Substitutions in a minibinder against an ArsR family regulator

The target is an ArsR family transcriptional regulator from Tissierellia, or possibly one domain of it: MIDIFKALGDENRMRLVNLLIHAELCVCEIEVMLDLNQSNISRHLKKLKDAGIISSSKDAQWIHYKISDKFINENGLLYNYLELEMQKDKILQGDLNRYMKYKNSNLNCQYIREDKDMVLEMIR

The starting design is a helical minibinder of 93 residues: NEAAIRAATLRFFHLMFSAIATFSRENGLISDFEERRDEARRLLAEYQARGPQQLRDEIAANQAKIARLDKQLTAILRKPLDRWKAEIARLRQ

Structure prediction before any mutation:
Amino acid sequence: MIDIFKALGDENRMRLVNLLIHAELCVCEIEVMLDLNQSNISRHLKKLKDAGIISSSKDAQWIHYKISDKFINENGLLYNYLELEMQKDKILQGDLNRYMKYKNSNLNCQYIREDKDMVLEMIR
Amino acid sequence: NEAAIRAATLRFFHLMFSAIATFSRENGLISDFEERRDEARRLLAEYQARGPQQLRDEIAANQAKIARLDKQLTAILRKPLDRWKAEIARLRQ
């Protein structure tokens, strides 16, 4: 249980959790939405996965991350607490605005691979 | 009784995150030291045979800081966790 709170007690990991509450995302998508480099994102994802907060799956080409169903089922009150507290945060709202622009533009990981700078400009 | 358990649990969540926030303000984020360690490791690997002693010292210093802060944070969080467990056990009787 302490490991869950330690994993959640970092500003950038909370930005990851906030996005993953709303969408299943690949590392490339998280990178453009949070403007963090992939090595830092991978370390944060590992911390969250090791604490059992997120899970991963692979489709043909991409590894996707989401909030773990087991975490939601076993820690439902904490999950609801986090969801409500994060709605109050301006930085986390900004991250979701970029996600909504991304979603509404019908972008995906392949577009990011082909032209990351164009994707960044479109969701800015 | 379920309302009392819910209220005690929400107070526990608040105390845990508040303790982490206070600890991080006083000591810096553990993730920042992890980033510094990992960057120094990457640079040292790039210059394997000729890596400067400064990079080795930086890796060691950040590893020591990470280990110390992780232990201290765990000890700080143990107390409210144990109090919460005891309160929930009492309320469920």

The site on the target is mostly helical. Its hydrophobic part includes M1, I2, F5, L8, G9, L77, L78, Y81 and L82, and its polar part includes K6, D10, N40, R43 and K47. In the starting design, binder helix 1 covers much of the hydrophobic part, helix 2 meets D10, N40, R43 and K47, and helix 3 lies against M1, I2 and K6.

All structures and effects here come from comparing predicted interfaces, and none is measured. Each mutant is made from the best design so far, called the parent, and is judged against it. Substitutions are always in the binder.

1. Q: What does F17Y, in helix 1, do to the starting design?

A: The mutant ranks worse, and the parent stays. Binder F17 sits among target F5, L8, L78, Y81 and L82. The tyrosine keeps Y81 and L82 but trades the others for target M14 and E85. Elsewhere, binder H14 gains a hydrogen bond to target Y81, and binder W84 leaves target M1. A hydroxyl is costly to bury without a partner, which may be why the ring moves away from part of its hydrophobic pocket.

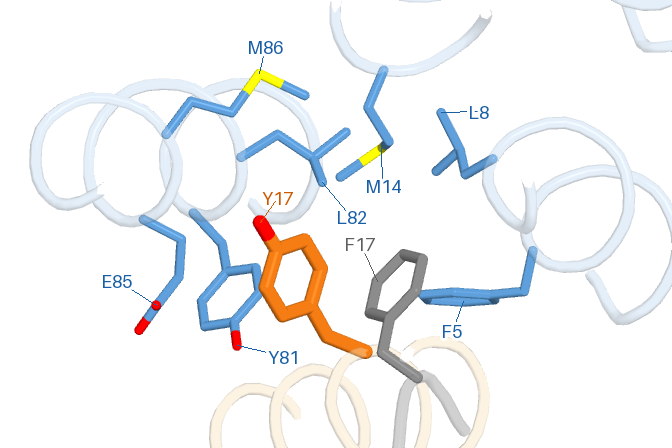
F17Y, with the old side chain in gray, the new one in orange, and target residues including F5, L8, M14, Y81, L82 and E85 in blue. The close-ups each come from a single predicted structure, whose polar contacts are dashed; the text follows the consensus of the predictions, so the two can differ.

2. Q: How do T9Y and H14G in helix 1 fare together with T74Q in helix 3?

A: They come out far behind in the prediction, which finds no reliable placement for the binder. In the parent, binder T9 rests on target L77, H14 grazes target Y81, and T74 touches target I2 while hydrogen bonding to K6. Larger side chains may crowd the threonine sites, and glycine tends to weaken a helix, but the effects cannot be separated.

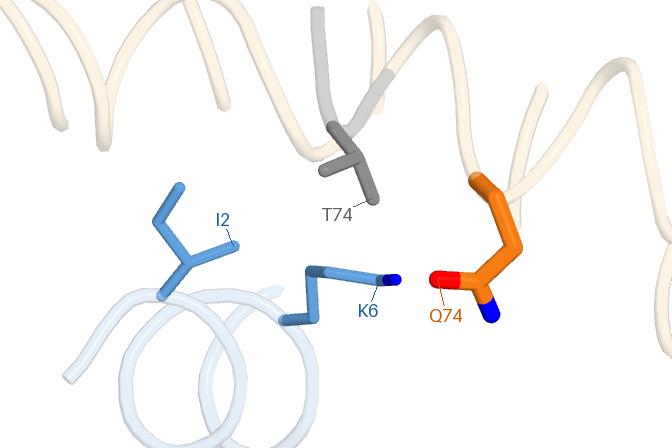
T74Q, overlaid on the parent's pose, with target I2 and K6.

3. Q: What follows from E58L, in helix 3?

A: This mutant outperforms the parent by a wide margin in silico and takes its place, so L58 is carried forward. Neither the glutamate nor the leucine makes lasting contact with the target, and the contacts do not explain the gain. Leucine favors helices and removes a charge here, so an effect on the binder's own fold is one possibility.

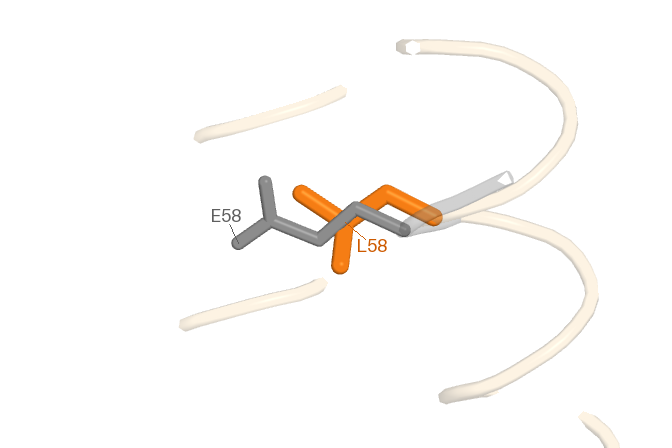
E58L, with no target residue near enough to be drawn.

4. Q: Where does a mutant with S24D in helix 1, E39Q in helix 2 and L81E in helix 3 rank?

A: It ranks far worse, and its position on the target becomes uncertain. Binder S24 and E39 have no consistent partners on the target, whereas binder L81 lies against target I2. Putting a carboxylate at that nonpolar contact is the most obvious suspect, although this mutant alone cannot establish it.

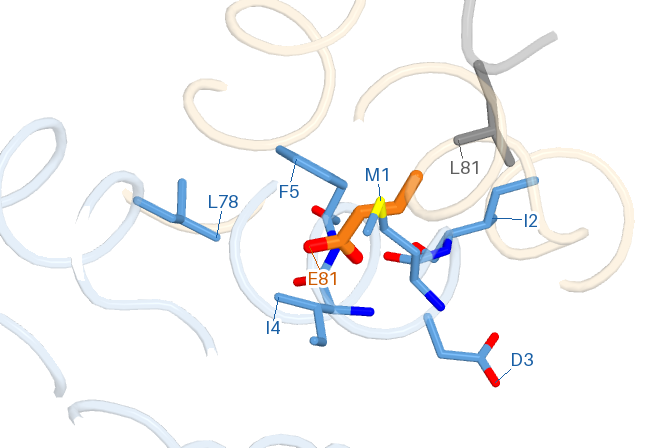
L81E, overlaid on the parent's pose, with target M1, I2, D3, I4, F5 and L78.

5. Q: What does L81E do on its own?

A: It is predicted to be strongly deleterious, again without a dependable model of the complex. This substitution is therefore enough to cause a loss like the previous one, though that does not show S24D and E39Q to be harmless. Leucine can shield target I2 from water, while glutamate prefers to stay hydrated and probably cannot fill that role.

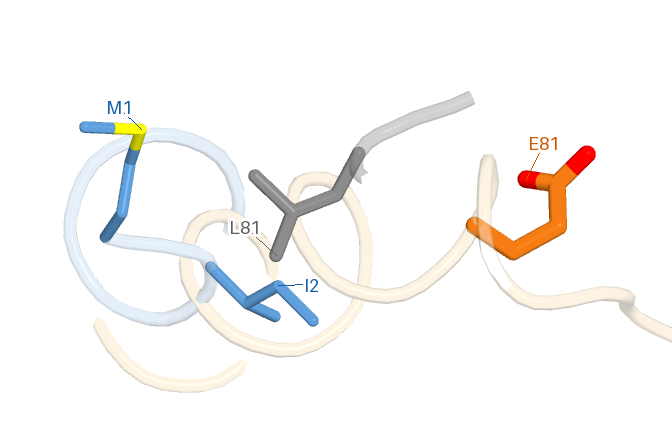
L81E alone, overlaid on the parent's pose, with target M1 and I2.

6. Q: What happens when F17V in helix 1 is combined with L73Y and L77F in helix 3?

A: The mutant underperforms badly in silico. Of the pocket around binder F17, valine reaches only target Y81. Binder Y73 stays on target K6, and binder F77 touches target I2 and F5 where the leucine touches I2 and K6. The whole binder shifts: its H14 engages target Y81 and its E34 pairs with target K6, but it loses the packing of E34 and the salt bridge of D38 with target R43, along with the hydrogen bond from T74 to target K6. An underfilled pocket is a plausible cause, as is the added bulk on helix 3.

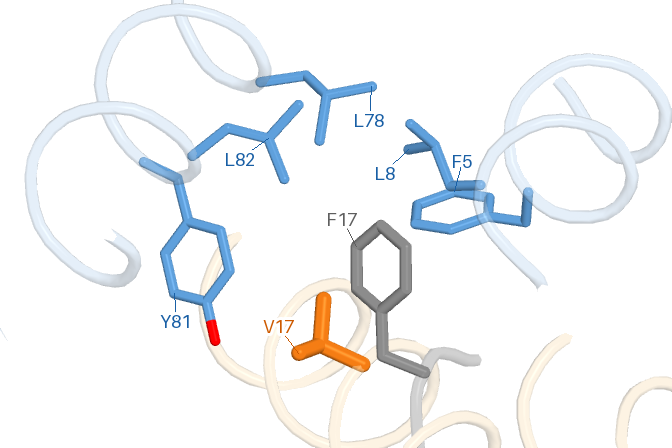
F17V with target F5, L8, L78, Y81 and L82.

7. Q: How does Q63D, in helix 3, compare with the parent?

A: It ranks far worse. Neither side chain has a steady hold on the target, and the only contact lost is between binder R78 and target I2, which hardly accounts for so large a drop. Aspartate is a poor helix former and may disturb helix 3.

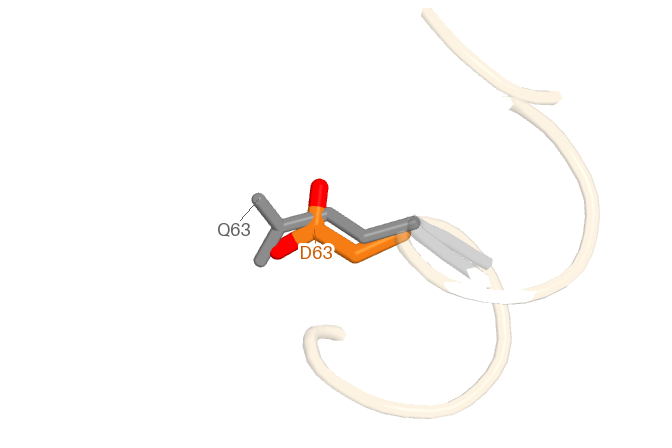
Q63D, with no target residue within drawing range.

8. Q: What is the effect of T74I, also in helix 3?

A: The substitution is predicted to be deleterious. Binder T74 offers a nonpolar surface to target I2 and a hydrogen bond to target K6. Isoleucine touches both residues but has no hydroxyl for that bond, and binder L73 and L77 lose their contact with K6 as well. The small, partly polar threonine seems better suited to this boundary between hydrophobic and charged surface.

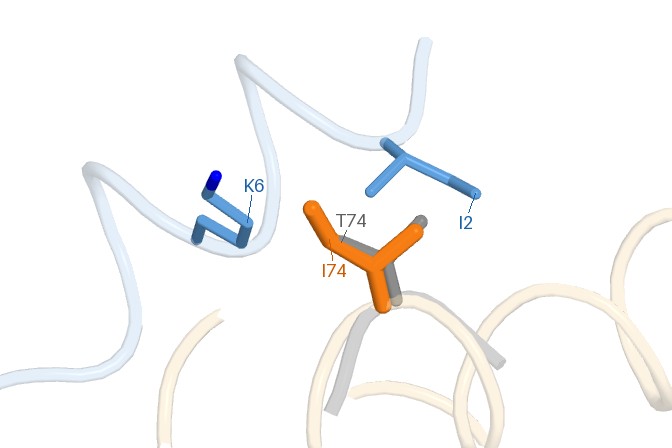
T74I with target I2 and K6.

9. Q: How does F13V in helix 1 fare alongside the loop substitutions L29A and P52R?

A: The mutant is predicted to bind much worse. Binder F13 spans target F5, L77, L78 and Y81. Valine no longer reaches target L77, and binder L10 loses that residue too. A29 gives up the leucine's faint contact with target D10, while position 52 has no stable target contact before or after. The smaller side chain at 13 is the likeliest cause, but the loop changes could contribute.

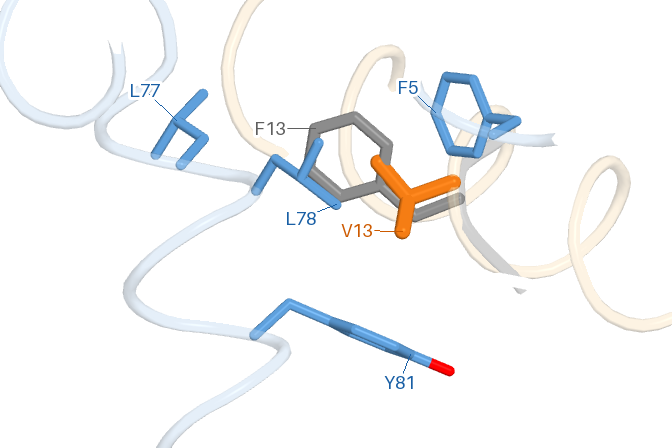
F13V with target F5, L77, L78 and Y81.

10. Q: What comes of F12D and F17D in helix 1, with D38Y in helix 2?

A: This combination comes out far behind in the prediction, with no trustworthy binding arrangement. In the parent, binder F12 covers target M1 and F5, F17 fills its hydrophobic pocket, and D38 forms a salt bridge with target R43. The mutant presents charges to nonpolar surface and removes a charge that has a partner. Any of these changes could be responsible.

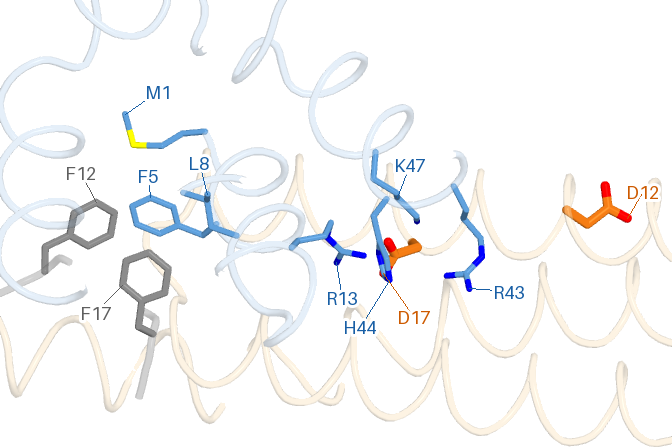
F17D and F12D, overlaid on the parent's pose, with target residues including M1, F5, L8 and R43.

11. Q: Where does F13Y, in helix 1, rank?

A: It ranks worse than the parent. The tyrosine retains the contacts with target F5, L77, L78 and Y81 and adds a hydrogen bond to the backbone of L78, so the contacts alone do not explain the loss. Stripping water from the hydroxyl may cost more than the new bond returns. An extra hydrogen bond need not improve a design.

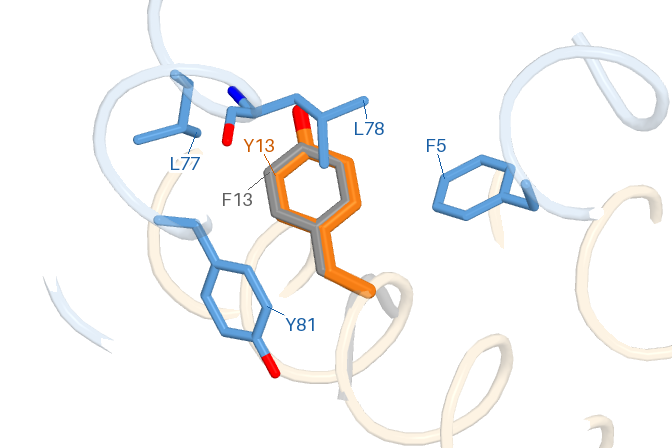
F13Y with target F5, L77, L78 and Y81.

12. Q: What if F13Y is joined by S31H in helix 2 and L77H in helix 3?

A: The mutant greatly underperforms the parent in silico and cannot be placed on the target with confidence. In the parent, binder S31 hydrogen bonds to target D10, and binder L77 leans on target I2 and K6. Histidine is bulkier than serine and more polar than leucine, so it may fit neither site. The milder loss from F13Y alone suggests that one or both histidines add to the damage.

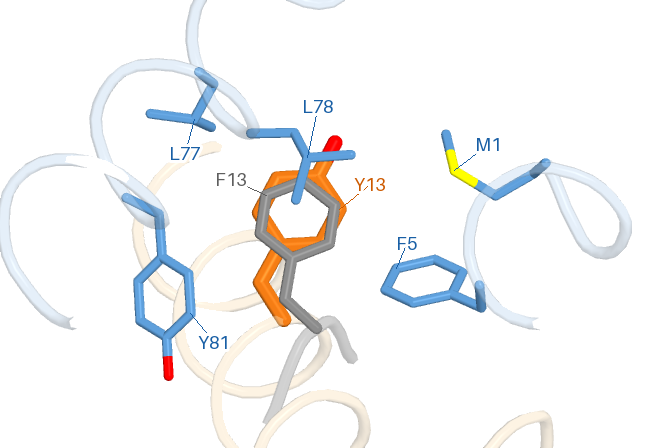
F13Y with target M1, F5, L77, L78 and Y81.

13. Q: How do the loop substitutions L29A and Q48N fare with Q54E in helix 3?

A: They come out far ahead in the prediction, and all three join L58 in the new parent. Binder A29 only brushes target D10, as the leucine does, and positions 48 and 54 have no persistent target contact in either form. Binder L73 and R78 even lose their packing against target K6 and I2, respectively. The contacts offer no explanation for the gain. It may arise within the binder, and no single substitution can be given the credit.

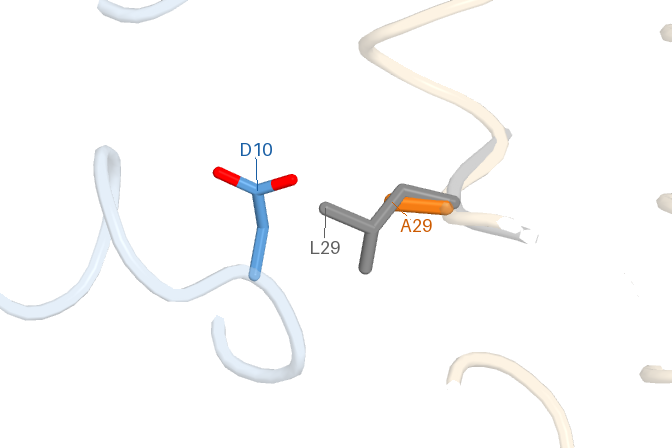
L29A with target D10.

14. Q: What does W84Q, late in helix 3, do to this parent?

A: It is predicted to be strongly deleterious, leaving no well-defined complex. Binder W84 lays its broad ring against target M1, and the smaller, polar glutamine is a poor replacement beside a methionine. The tryptophan may also support the binder's fold, since the F17Y mutant loses the same contact with milder consequences.

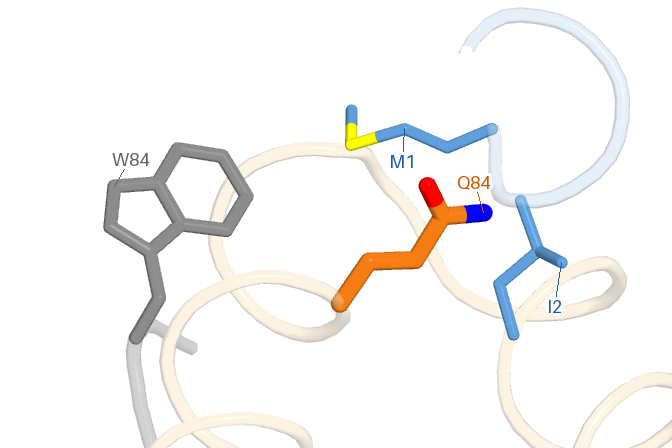
W84Q, overlaid on the parent's pose, with target M1 and I2.

15. Q: What is the effect of F13V as a single substitution?

A: The mutant ranks far worse. Valine again keeps target F5, L78 and Y81 but misses target L77. Binder L10, F12 and E34 lose their packing against target L77, M1 and R43, respectively, and binder R37 comes near the like charge of target K47. A new backbone hydrogen bond between binder S31 and target D10 and a salt bridge from binder E34 to target R13 do not compensate. Taken with F13Y, this suggests that position 13 needs both the reach of a ring and a nonpolar tip.

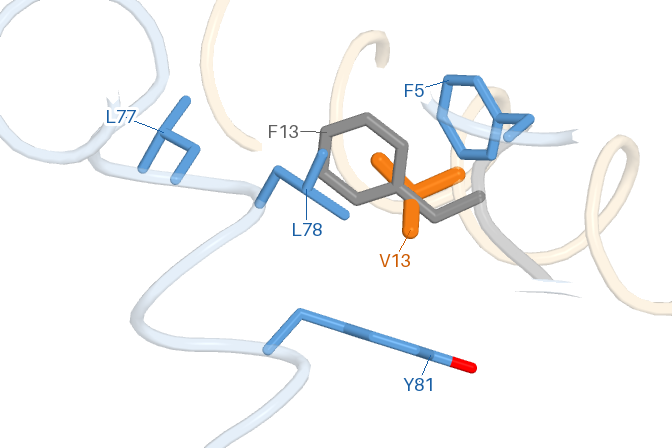
F13V alone, with target F5, L77, L78 and Y81.

16. Q: How does F12P in helix 1 perform with D70E and L81F in helix 3?

A: The mutant is predicted to bind much worse. Proline loses the hold of binder F12 on target M1 and F5, binder R6 and L10 release target L77, and binder T74 leaves target I2. Other contacts grow. Binder E70 keeps the salt bridge to target K6, adding a backbone hydrogen bond with it and a bridge to K47, while binder F81 reaches target M1 and F5 as well as I2. Binder H14, L73 and R78 pick up target Y81, K6 and I2, respectively. Proline may distort helix 1 enough to outweigh all this, though its effect is not isolated.

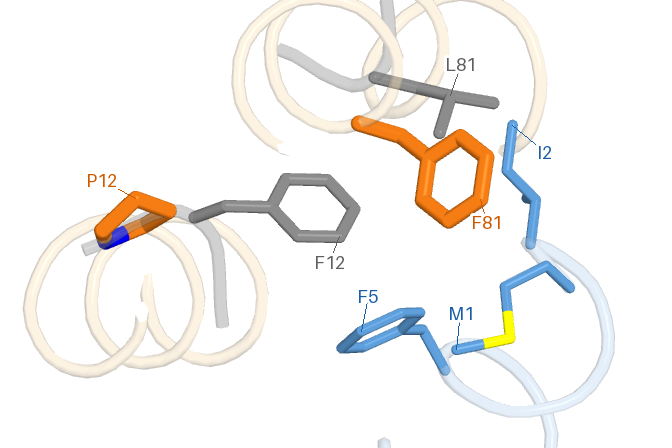
L81F and F12P with target M1, I2 and F5.

17. Q: What follows from L73I, in helix 3?

A: It comes out far behind in the prediction, and the parent stays. Both isomers make only glancing contact with target K6. Binder L77 loses K6, binder R37 approaches the positive charge of target R43, and binder L81 gains target M1. These small changes do not readily explain the size of the loss. Isoleucine branches close to the backbone and may alter how helix 3 packs.

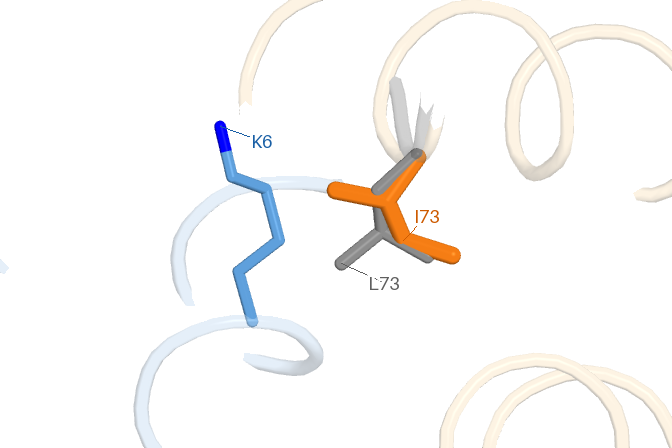
L73I with target K6.

The best design overall is mutant 13, which carries L29A, Q48N, Q54E and E58L. It ranks far better than the starting design, and its interface is predicted with confidence.

Its sequence is: NEAAIRAATLRFFHLMFSAIATFSRENGAISDFEERRDEARRLLAEYNARGPQELRDLIAANQAKIARLDKQLTAILRKPLDRWKAEIARLRQ

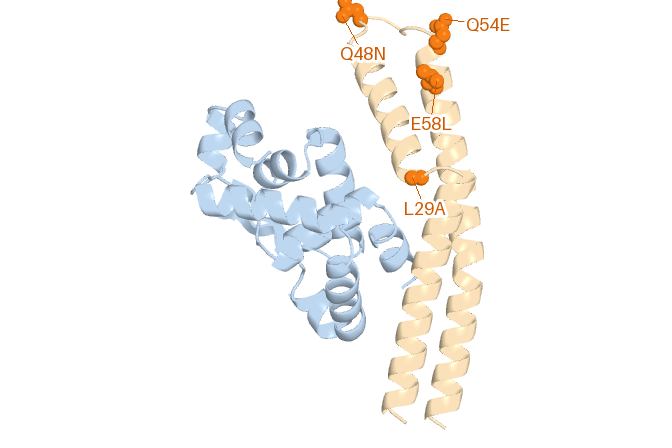
The final complex, with the target in pale blue, the binder in pale orange and the side chains that differ from the start as orange spheres.

For this target, the predictions favor a hydrophobic face on helix 1, with phenylalanines at binder positions 13 and 17 covering target F5, L8, L77, L78, Y81 and L82. Tyrosine ranks worse at either position, and valine at 13 far worse. Binder L10, F12, M16 and I20 extend this face, though none is tested alone. On helix 3, the predictions favor nonpolar L81 and W84 against target I2 and M1, and a threonine at 74 that can both touch target I2 and hydrogen bond to K6. The modelled polar contacts, also not tested singly, pair binder E34, D38 and D70 with the basic target residues R43, K47 and K6, and binder S31 and E35 with target D10 and N40.

The predictions disfavor charged or polar groups at the hydrophobic contacts, a shorter side chain in the aromatic core, and probably residues that strain the helices, even where they scarcely meet the target. The large gains come from positions with little or no target contact, so the favored course is to preserve the interface side chains and vary the supporting scaffold, bearing in mind from Q63D that such changes can also be costly.